# Side-chain swaps in a minibinder against a response regulator

Target, a response regulator: MTRVMIVDDSEESRLLLKDFLLAHNHDVVGEASDGIEAIEKYYSIKPELIFLDLVMPNLDGLSVLKKIRSQDHSSKIIVITGNDDQNIFNECTKLGVLAFLIKPFNLNDVLDIIYFSNEITLMK

Starting minibinder: EPRRFGSLDLLRALGNPLAYGDSRPATLIDPALVDEARALKARLPDAPDPEELFERFLRRFRAAVDREREAKSARGERLRFRDYAPVVDVFR

Computed backbone of the complex, before any changes:
Amino acid sequence: MTRVMIVDDSEESRLLLKDFLLAHNHDVVGEASDGIEAIEKYYSIKPELIFLDLVMPNLDGLSVLKKIRSQDHSSKIIVITGNDDQNIFNECTKLGVLAFLIKPFNLNDVLDIIYFSNEITLMK
Amino acid sequence: EPRRFGSLDLLRALGNPLAYGDSRPATLIDPALVDEARALKARLPDAPDPEELFERFLRRFRAAVDREREAKSARGERLRFRDYAPVVDVFR
């Protein structure tokens, strides 16, 4: 059972992912619909794994990622994106994200990511 | 305790985040690598230096993935986990 936080401005997408994770015995310990909320909840909840959509109102997901990584490299971060921009992928990779979920994705890909996330140590 | 040679060792050797999604069909990076991985897995329990044998395979695996990543990038495409998953799955 992994303590998961979901950050996505789409309520429908968040609910779909949340219901899937709960059905597979993972604990959704937090949700956020914008970047400011995400940072506040990250510090209070300290989740093990974060699903982070890059496109959000108020403070985008890349800014959230940078803020988290300025203080912490221990949390495992999965980026969700419809954006195929290589510069964004390179920047997220430098910030130590574990995996990318490129929309549209299969929910079974989420299970694969969680399986590997519990065992993968970030390369230096 | 015995050294376990697993799928996670293959993923760590790549050094890049996993990429999932997109509906495009997978293209296996090097079909011969699946056969080589199976042969390696069968040999490892009885190999005189299994760590060296496995490390040689990891270097070959990483090189094949890197070549395909570069080739796909030149075509404006992204390498996805499903493109090399059959090799990783041998060690699951």
């Amino acid at each position: 059972m992994t303590r998961v936080m979901i950050v996505d401005d789409s309520e429908e997408s968040r609910l779909l992912l949340k219901d899937f994770l709960l059905a597979h015995n993972h604990d959704v310990v937090g949700e956020a619909s914008d970047g400011i909320e995400a940072i506040e909840k990250y510090y209070s909840i300290k989740p093990e794994l974060i699903f982070l959509d890059l496109v959000m109102p108020n403070l985008d997901g890349l800014s959230v990622l940078k803020k988290i990584r300025s203080q912490d490299h221990s949390s495992k971060i999965i980026v969700i994106t419809g954006n195929d921009d290589q510069n964004i992928f390179n920047e997220c990779t430098k910030l130590g994200v574990l995996a990318f979920l490129i929309k549209p994705f299969n929910l079974n890909d989420v299970l694969d990511i969680i399986y590997f996330s519990n065992e993968i140590t970030l390369m230096k | 305790e015995p050294r376990r040679f697993g799928s996670l060792d293959l993923l760590r050797a790549l050094g890049n985040p996993l990429a999932y999604g997109d509906s495009r069909p997978a293209t296996l990076i090097d079909p011969a690598l699946v056969d080589e991985a199976r042969a390696l897995k069968a040999r490892l329990p009885d190999a005189p230096d299994p760590e060296e044998l496995f490390e040689r395979f990891l270097r070959r695996f990483r090189a094949a993935v890197d070549r395909e990543r570069e080739a796909k990038s030149a075509r404006g495409e992204r390498l996805r986990f499903r493109d090399y998953a059959p090799v990783v799955d041998v060690f699951r």

All structures and binding outcomes here are computed predictions, not measurements.

## Round 1: D22F and R78L

The D22F/R78L variant's predicted affinity is about that of the starting design, which remains the baseline. In the binder's loops, F22 loses a backbone hydrogen bond to target I102 but rests against P104. L78 keeps target F89 while giving up polar links to D84 and Q86. Binder R80 takes over the D84 salt bridge, perhaps compensating.

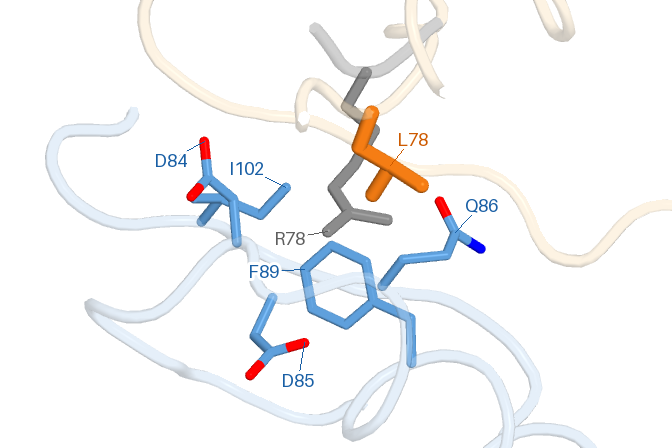
R78L, old side chain gray and new orange, with target D84, Q86 and F89 in blue. These views use one predicted model apiece and draw its polar contacts as dashes; a bond that most other predictions lack is treated as absent in the text.

## Round 2: Y20E and D22N

By the model's reckoning, Y20E/D22N is a far weaker binder than the baseline. Binder strand residue Y20 normally pairs its backbone with target F100 and I102 and lies against D109, D112 and I113. The variant cannot be placed reliably, but those aspartates would plausibly repel glutamate.

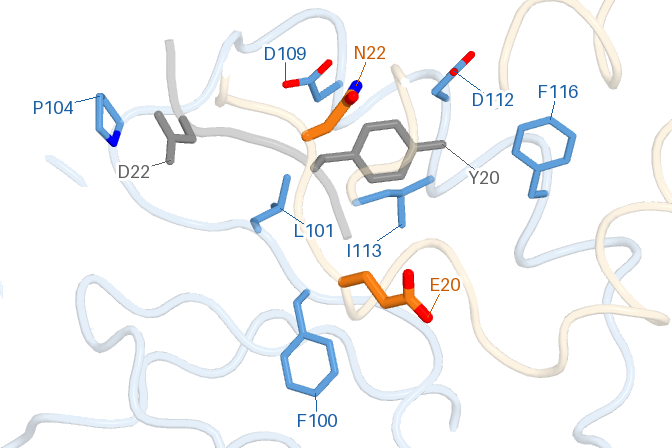
Y20E and D22N overlaid on the earlier pose, with target P104, D109, D112 and I113.

## Round 3: Y20N and R92I

According to the prediction, Y20N/R92I binds far worse than the baseline. Its placement is uncertain. Losing the binder's Y20 ring could explain this, as could losing the salt bridge from loop residue R92 to target D112.

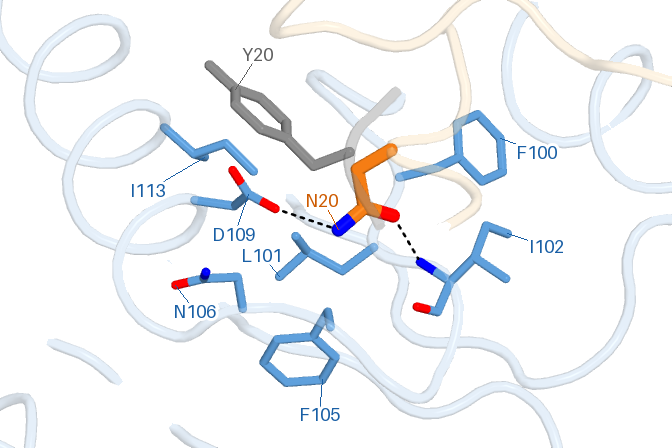
Y20N with target F100, I102, D109 and I113.

## Round 4: L18F and G21L

L18F/G21L is expected to bind less strongly than the baseline. Binder strand residue L18 normally pairs with target L98 and F100 and touches F116, while loop residue G21 only grazes the target. Either larger side chain might crowd the strand, though no dependable pose shows this.

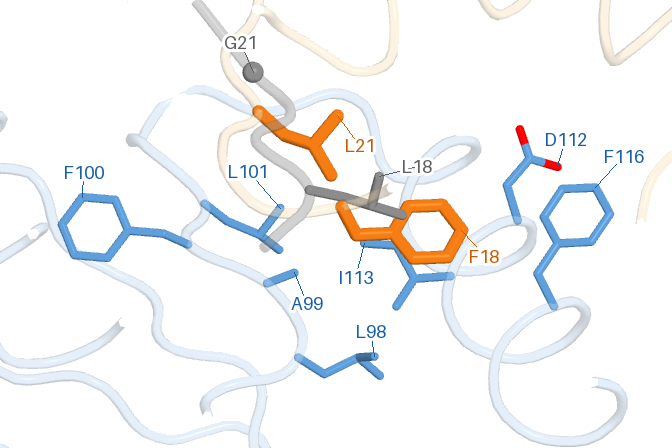
L18F and G21L with target L98, F100 and F116.

## Round 5: P17R and D22A

The computed affinity of P17R/D22A is lower than the baseline's. Binder loop residue P17 normally nestles against target T93, V97 and F100, a largely nonpolar patch that probably suits proline better than charged arginine. Without a settled pose, D22A may share the blame.

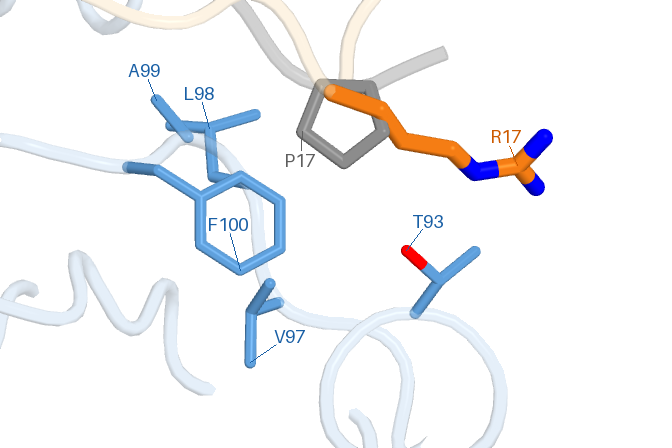
P17R with target T93, V97 and F100.

## Round 6: A19S and D22L

The model rates A19S/D22L about as good a binder as the baseline, which stays. Binder strand position 19 still just brushes target F100 and I102. L22 trades the backbone bond to I102 for packing against target P104, F105 and N106, apparently an even exchange.

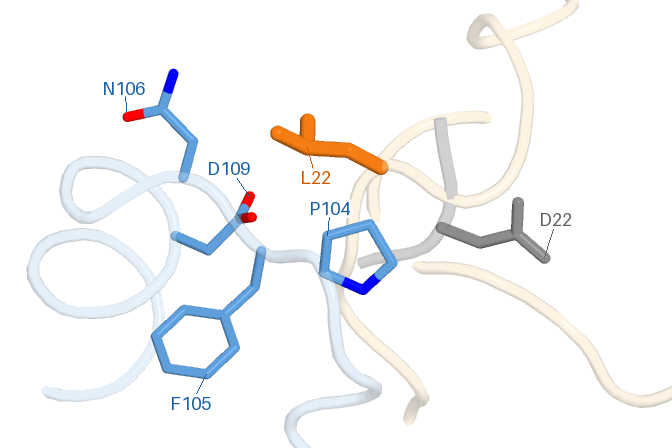
D22L with target P104, F105 and N106.

## Round 7: R12Y and L18K

The prediction has R12Y/L18K binding far worse than the baseline. No clear pose emerges. The swaps replace R12, in the binder's first helix, which hydrogen-bonds to target E119's backbone, and put a charge where L18 meets target F116. Either could be costly.

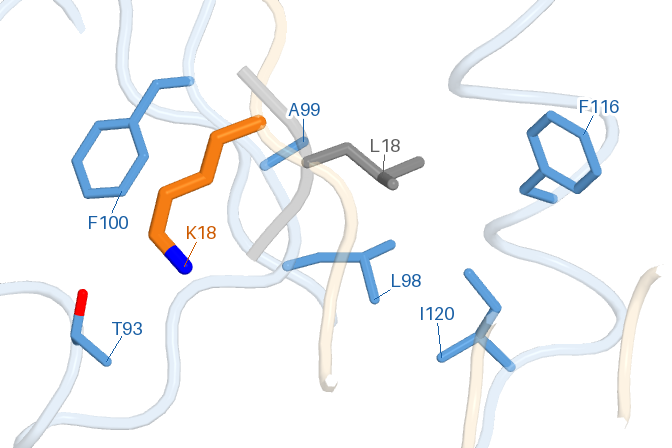
L18K overlaid on the earlier pose, with target L98, F100 and F116.

## Round 8: G15L and R92M

As modelled, G15L/R92M binds much less strongly than the baseline. The binder finds no reliable position. Its G15 has no lasting target contact, but the loop may need glycine's backbone freedom. R92M also removes the salt bridge to target D112.

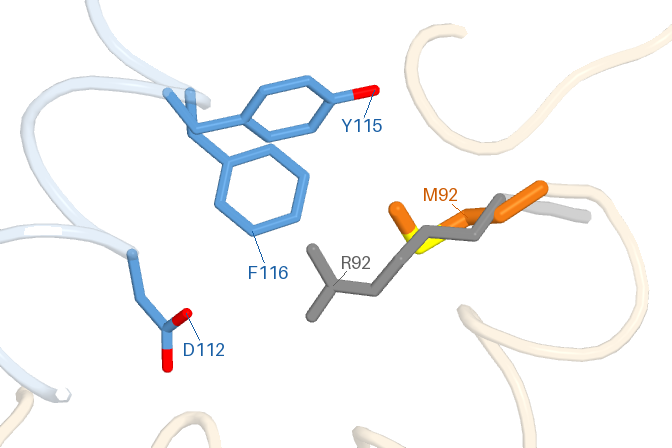
R92M with target D112, Y115 and F116.

## Round 9: G15V and F81L

Predicted affinity for G15V/F81L falls far below the baseline's. The pose is again unresolved. Valine may strain the binder's loop, while leucine removes the fourth-helix aromatic ring that meets target F116.

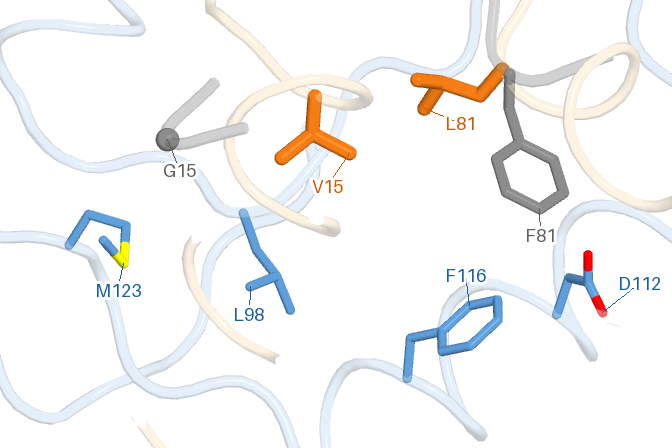
F81L and G15V overlaid on the earlier pose, with target L98, D112 and F116.

## Round 10: L11V and G21Y

By the model's estimate, L11V/G21Y roughly matches the baseline and is not kept. V11, in the binder's first helix, retains target F116. The pose shifts: Y21 pairs with target F100 and I102 and contacts A99, L101, D109 and I113. Lost contacts at binder P17 and L18 may cancel that gain.

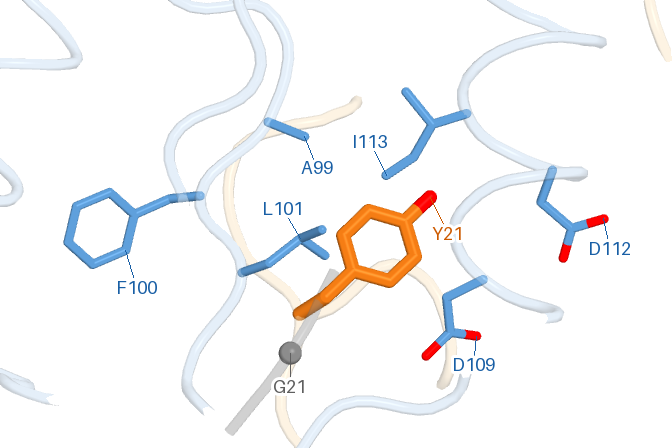
G21Y, with the old binder overlaid on the new pose, beside target A99, L101, D109 and I113.

## Round 11: L8A and R24Y

According to the prediction, L8A/R24Y binds better than the baseline and replaces it. In the binder's first helix, A8 keeps target E119 but releases F116, which binder V88 now reaches. Loop residue Y24 only skims target D84, while binder L18 gains target A99 and R92 gains Y115. The smaller alanine may let neighbours settle closer, though neither swap is tested alone.

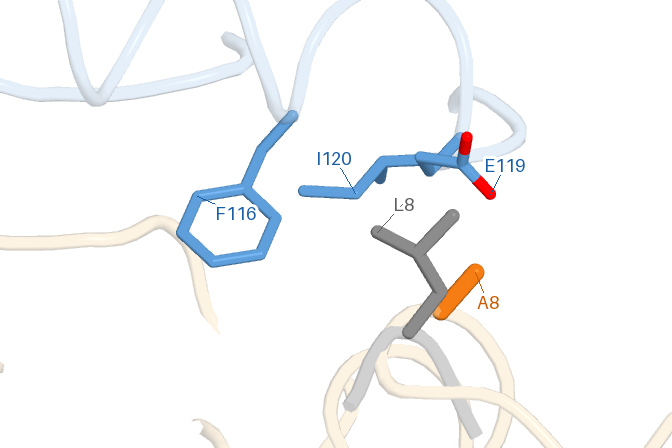
L8A with target F116, E119 and I120.

## Round 12: F81M

F81M is expected to bind much less strongly than the new baseline. It has no trustworthy pose. This lone swap suggests that flexible methionine cannot replace the rigid ring, whether against target F116 or within the binder's own fold.

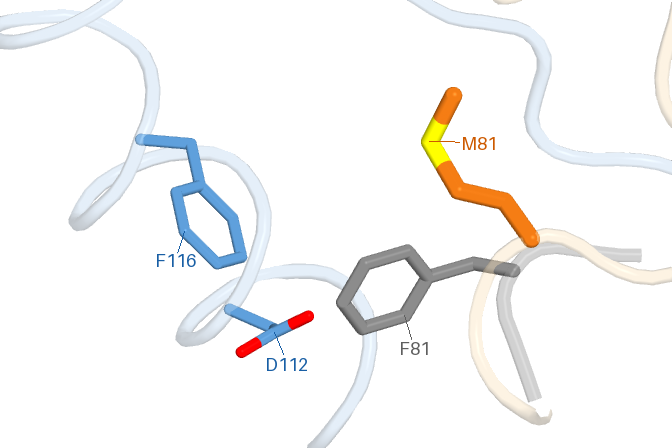
F81M overlaid on the earlier pose, with target D112 and F116.

## Round 13: G21N

The computed affinity of G21N is about level with the baseline's, so glycine stays. Binder N21 turns glancing contact into hydrogen bonds with the backbone of target I102 and K103. The cost of stripping water from its amide may offset them.

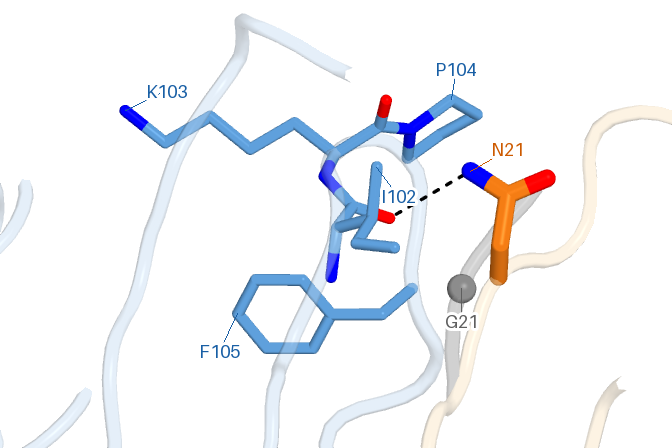
G21N with target I102, K103 and P104.

## Round 14: S7M and R78P

By the model's reckoning, S7M/R78P is a stronger binder and becomes the baseline. In the binder's first helix, M7 lies against target Y115 and F116, which serine scarcely reached. P78 drops polar links to target D84 and Q86, keeps F89 and adds F100. Nonpolar packing on these aromatic rings may outweigh the losses, including binder L18's backbone bond to target L98.

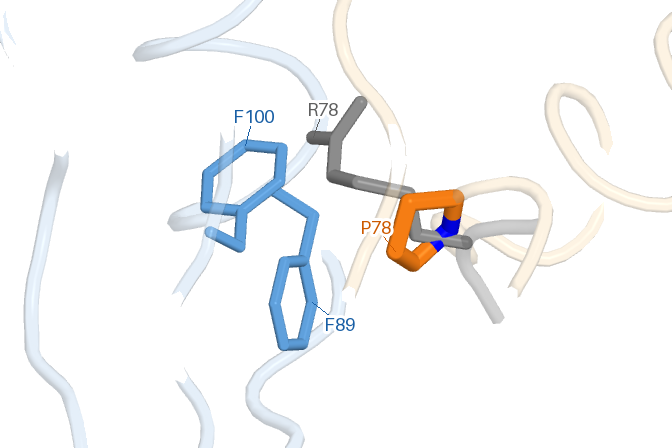
R78P, with the old binder overlaid on the new pose, beside target F89 and F100.

## Round 15: L18F and D22N

The prediction has L18F/D22N binding far worse than the baseline. Binder F18 still pairs with target F100, but N22 loses the I102 backbone bond and P104 packing, and binder P17 leaves target V97 and A99. Extra bulk at 18 may displace the adjoining loop, though neither swap is isolated.

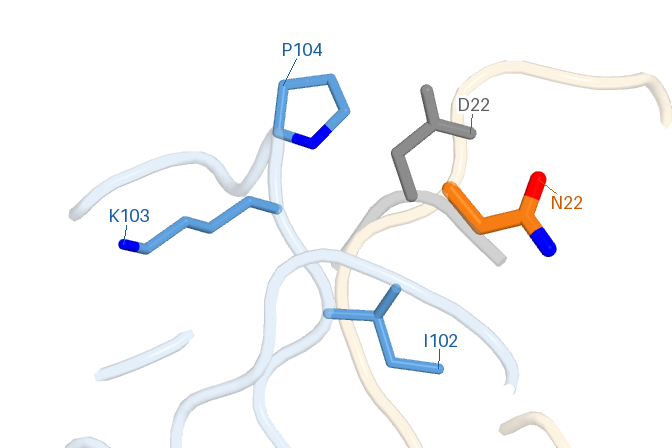
D22N with target I102, K103 and P104.

## Round 16: Y24R

As modelled, Y24R binds more strongly than the baseline, so the starting arginine returns. Neither residue holds a steady target contact here, leaving the gain without a direct explanation. Elsewhere, binder A8 and L11 gain target E119 and Y115 respectively, and R12 forms a salt bridge with E119, while binder F81 leaves target F116.

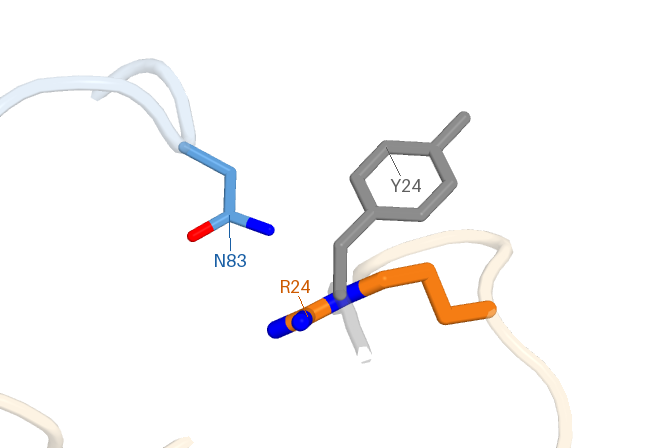
Y24R, with the old binder overlaid on the new pose, beside target N83.

## The final design

The best design carries S7M, L8A and R78P and is predicted to bind far better than the start: EPRRFGMADLLRALGNPLAYGDSRPATLIDPALVDEARALKARLPDAPDPEELFERFLRRFRAAVDREREAKSARGEPLRFRDYAPVVDVFR

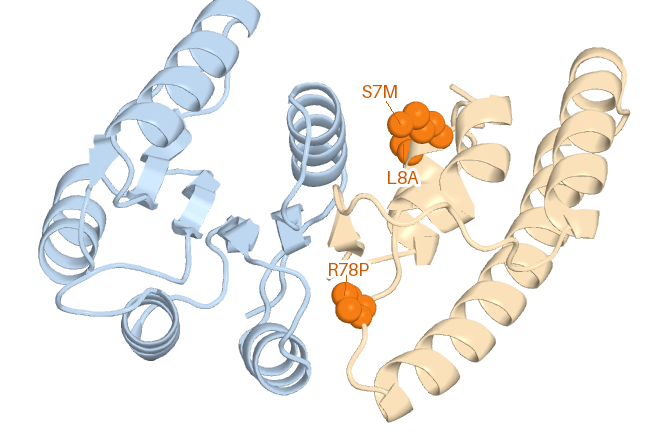
The final complex, target pale blue and binder pale orange, with side chains that differ from the start as orange spheres.

## What this target wants

The predictions favor a binder strand that pairs with the backbone of target F100 and I102, with leucine at 18 against F116 and tyrosine at 20 against A99, D112, I113 and F116. Around it, they favor nonpolar side chains on the target's aromatic rings: binder P17 at F100, P78 at F89 and F100, and M7 and L11 at the Y115/F116 patch. Binder A8 and R12 offer target E119 a small neighbour and a positive charge.

They also favor keeping binder F81, possibly for the fold, since its target contact disappears in the final design. Paired swaps argue more tentatively against replacing G15, putting lysine or phenylalanine at 18, or trading Y20 for a smaller polar residue. Extra contacts from binder positions 21 and 22 bring no clear predicted gain in the variants tried.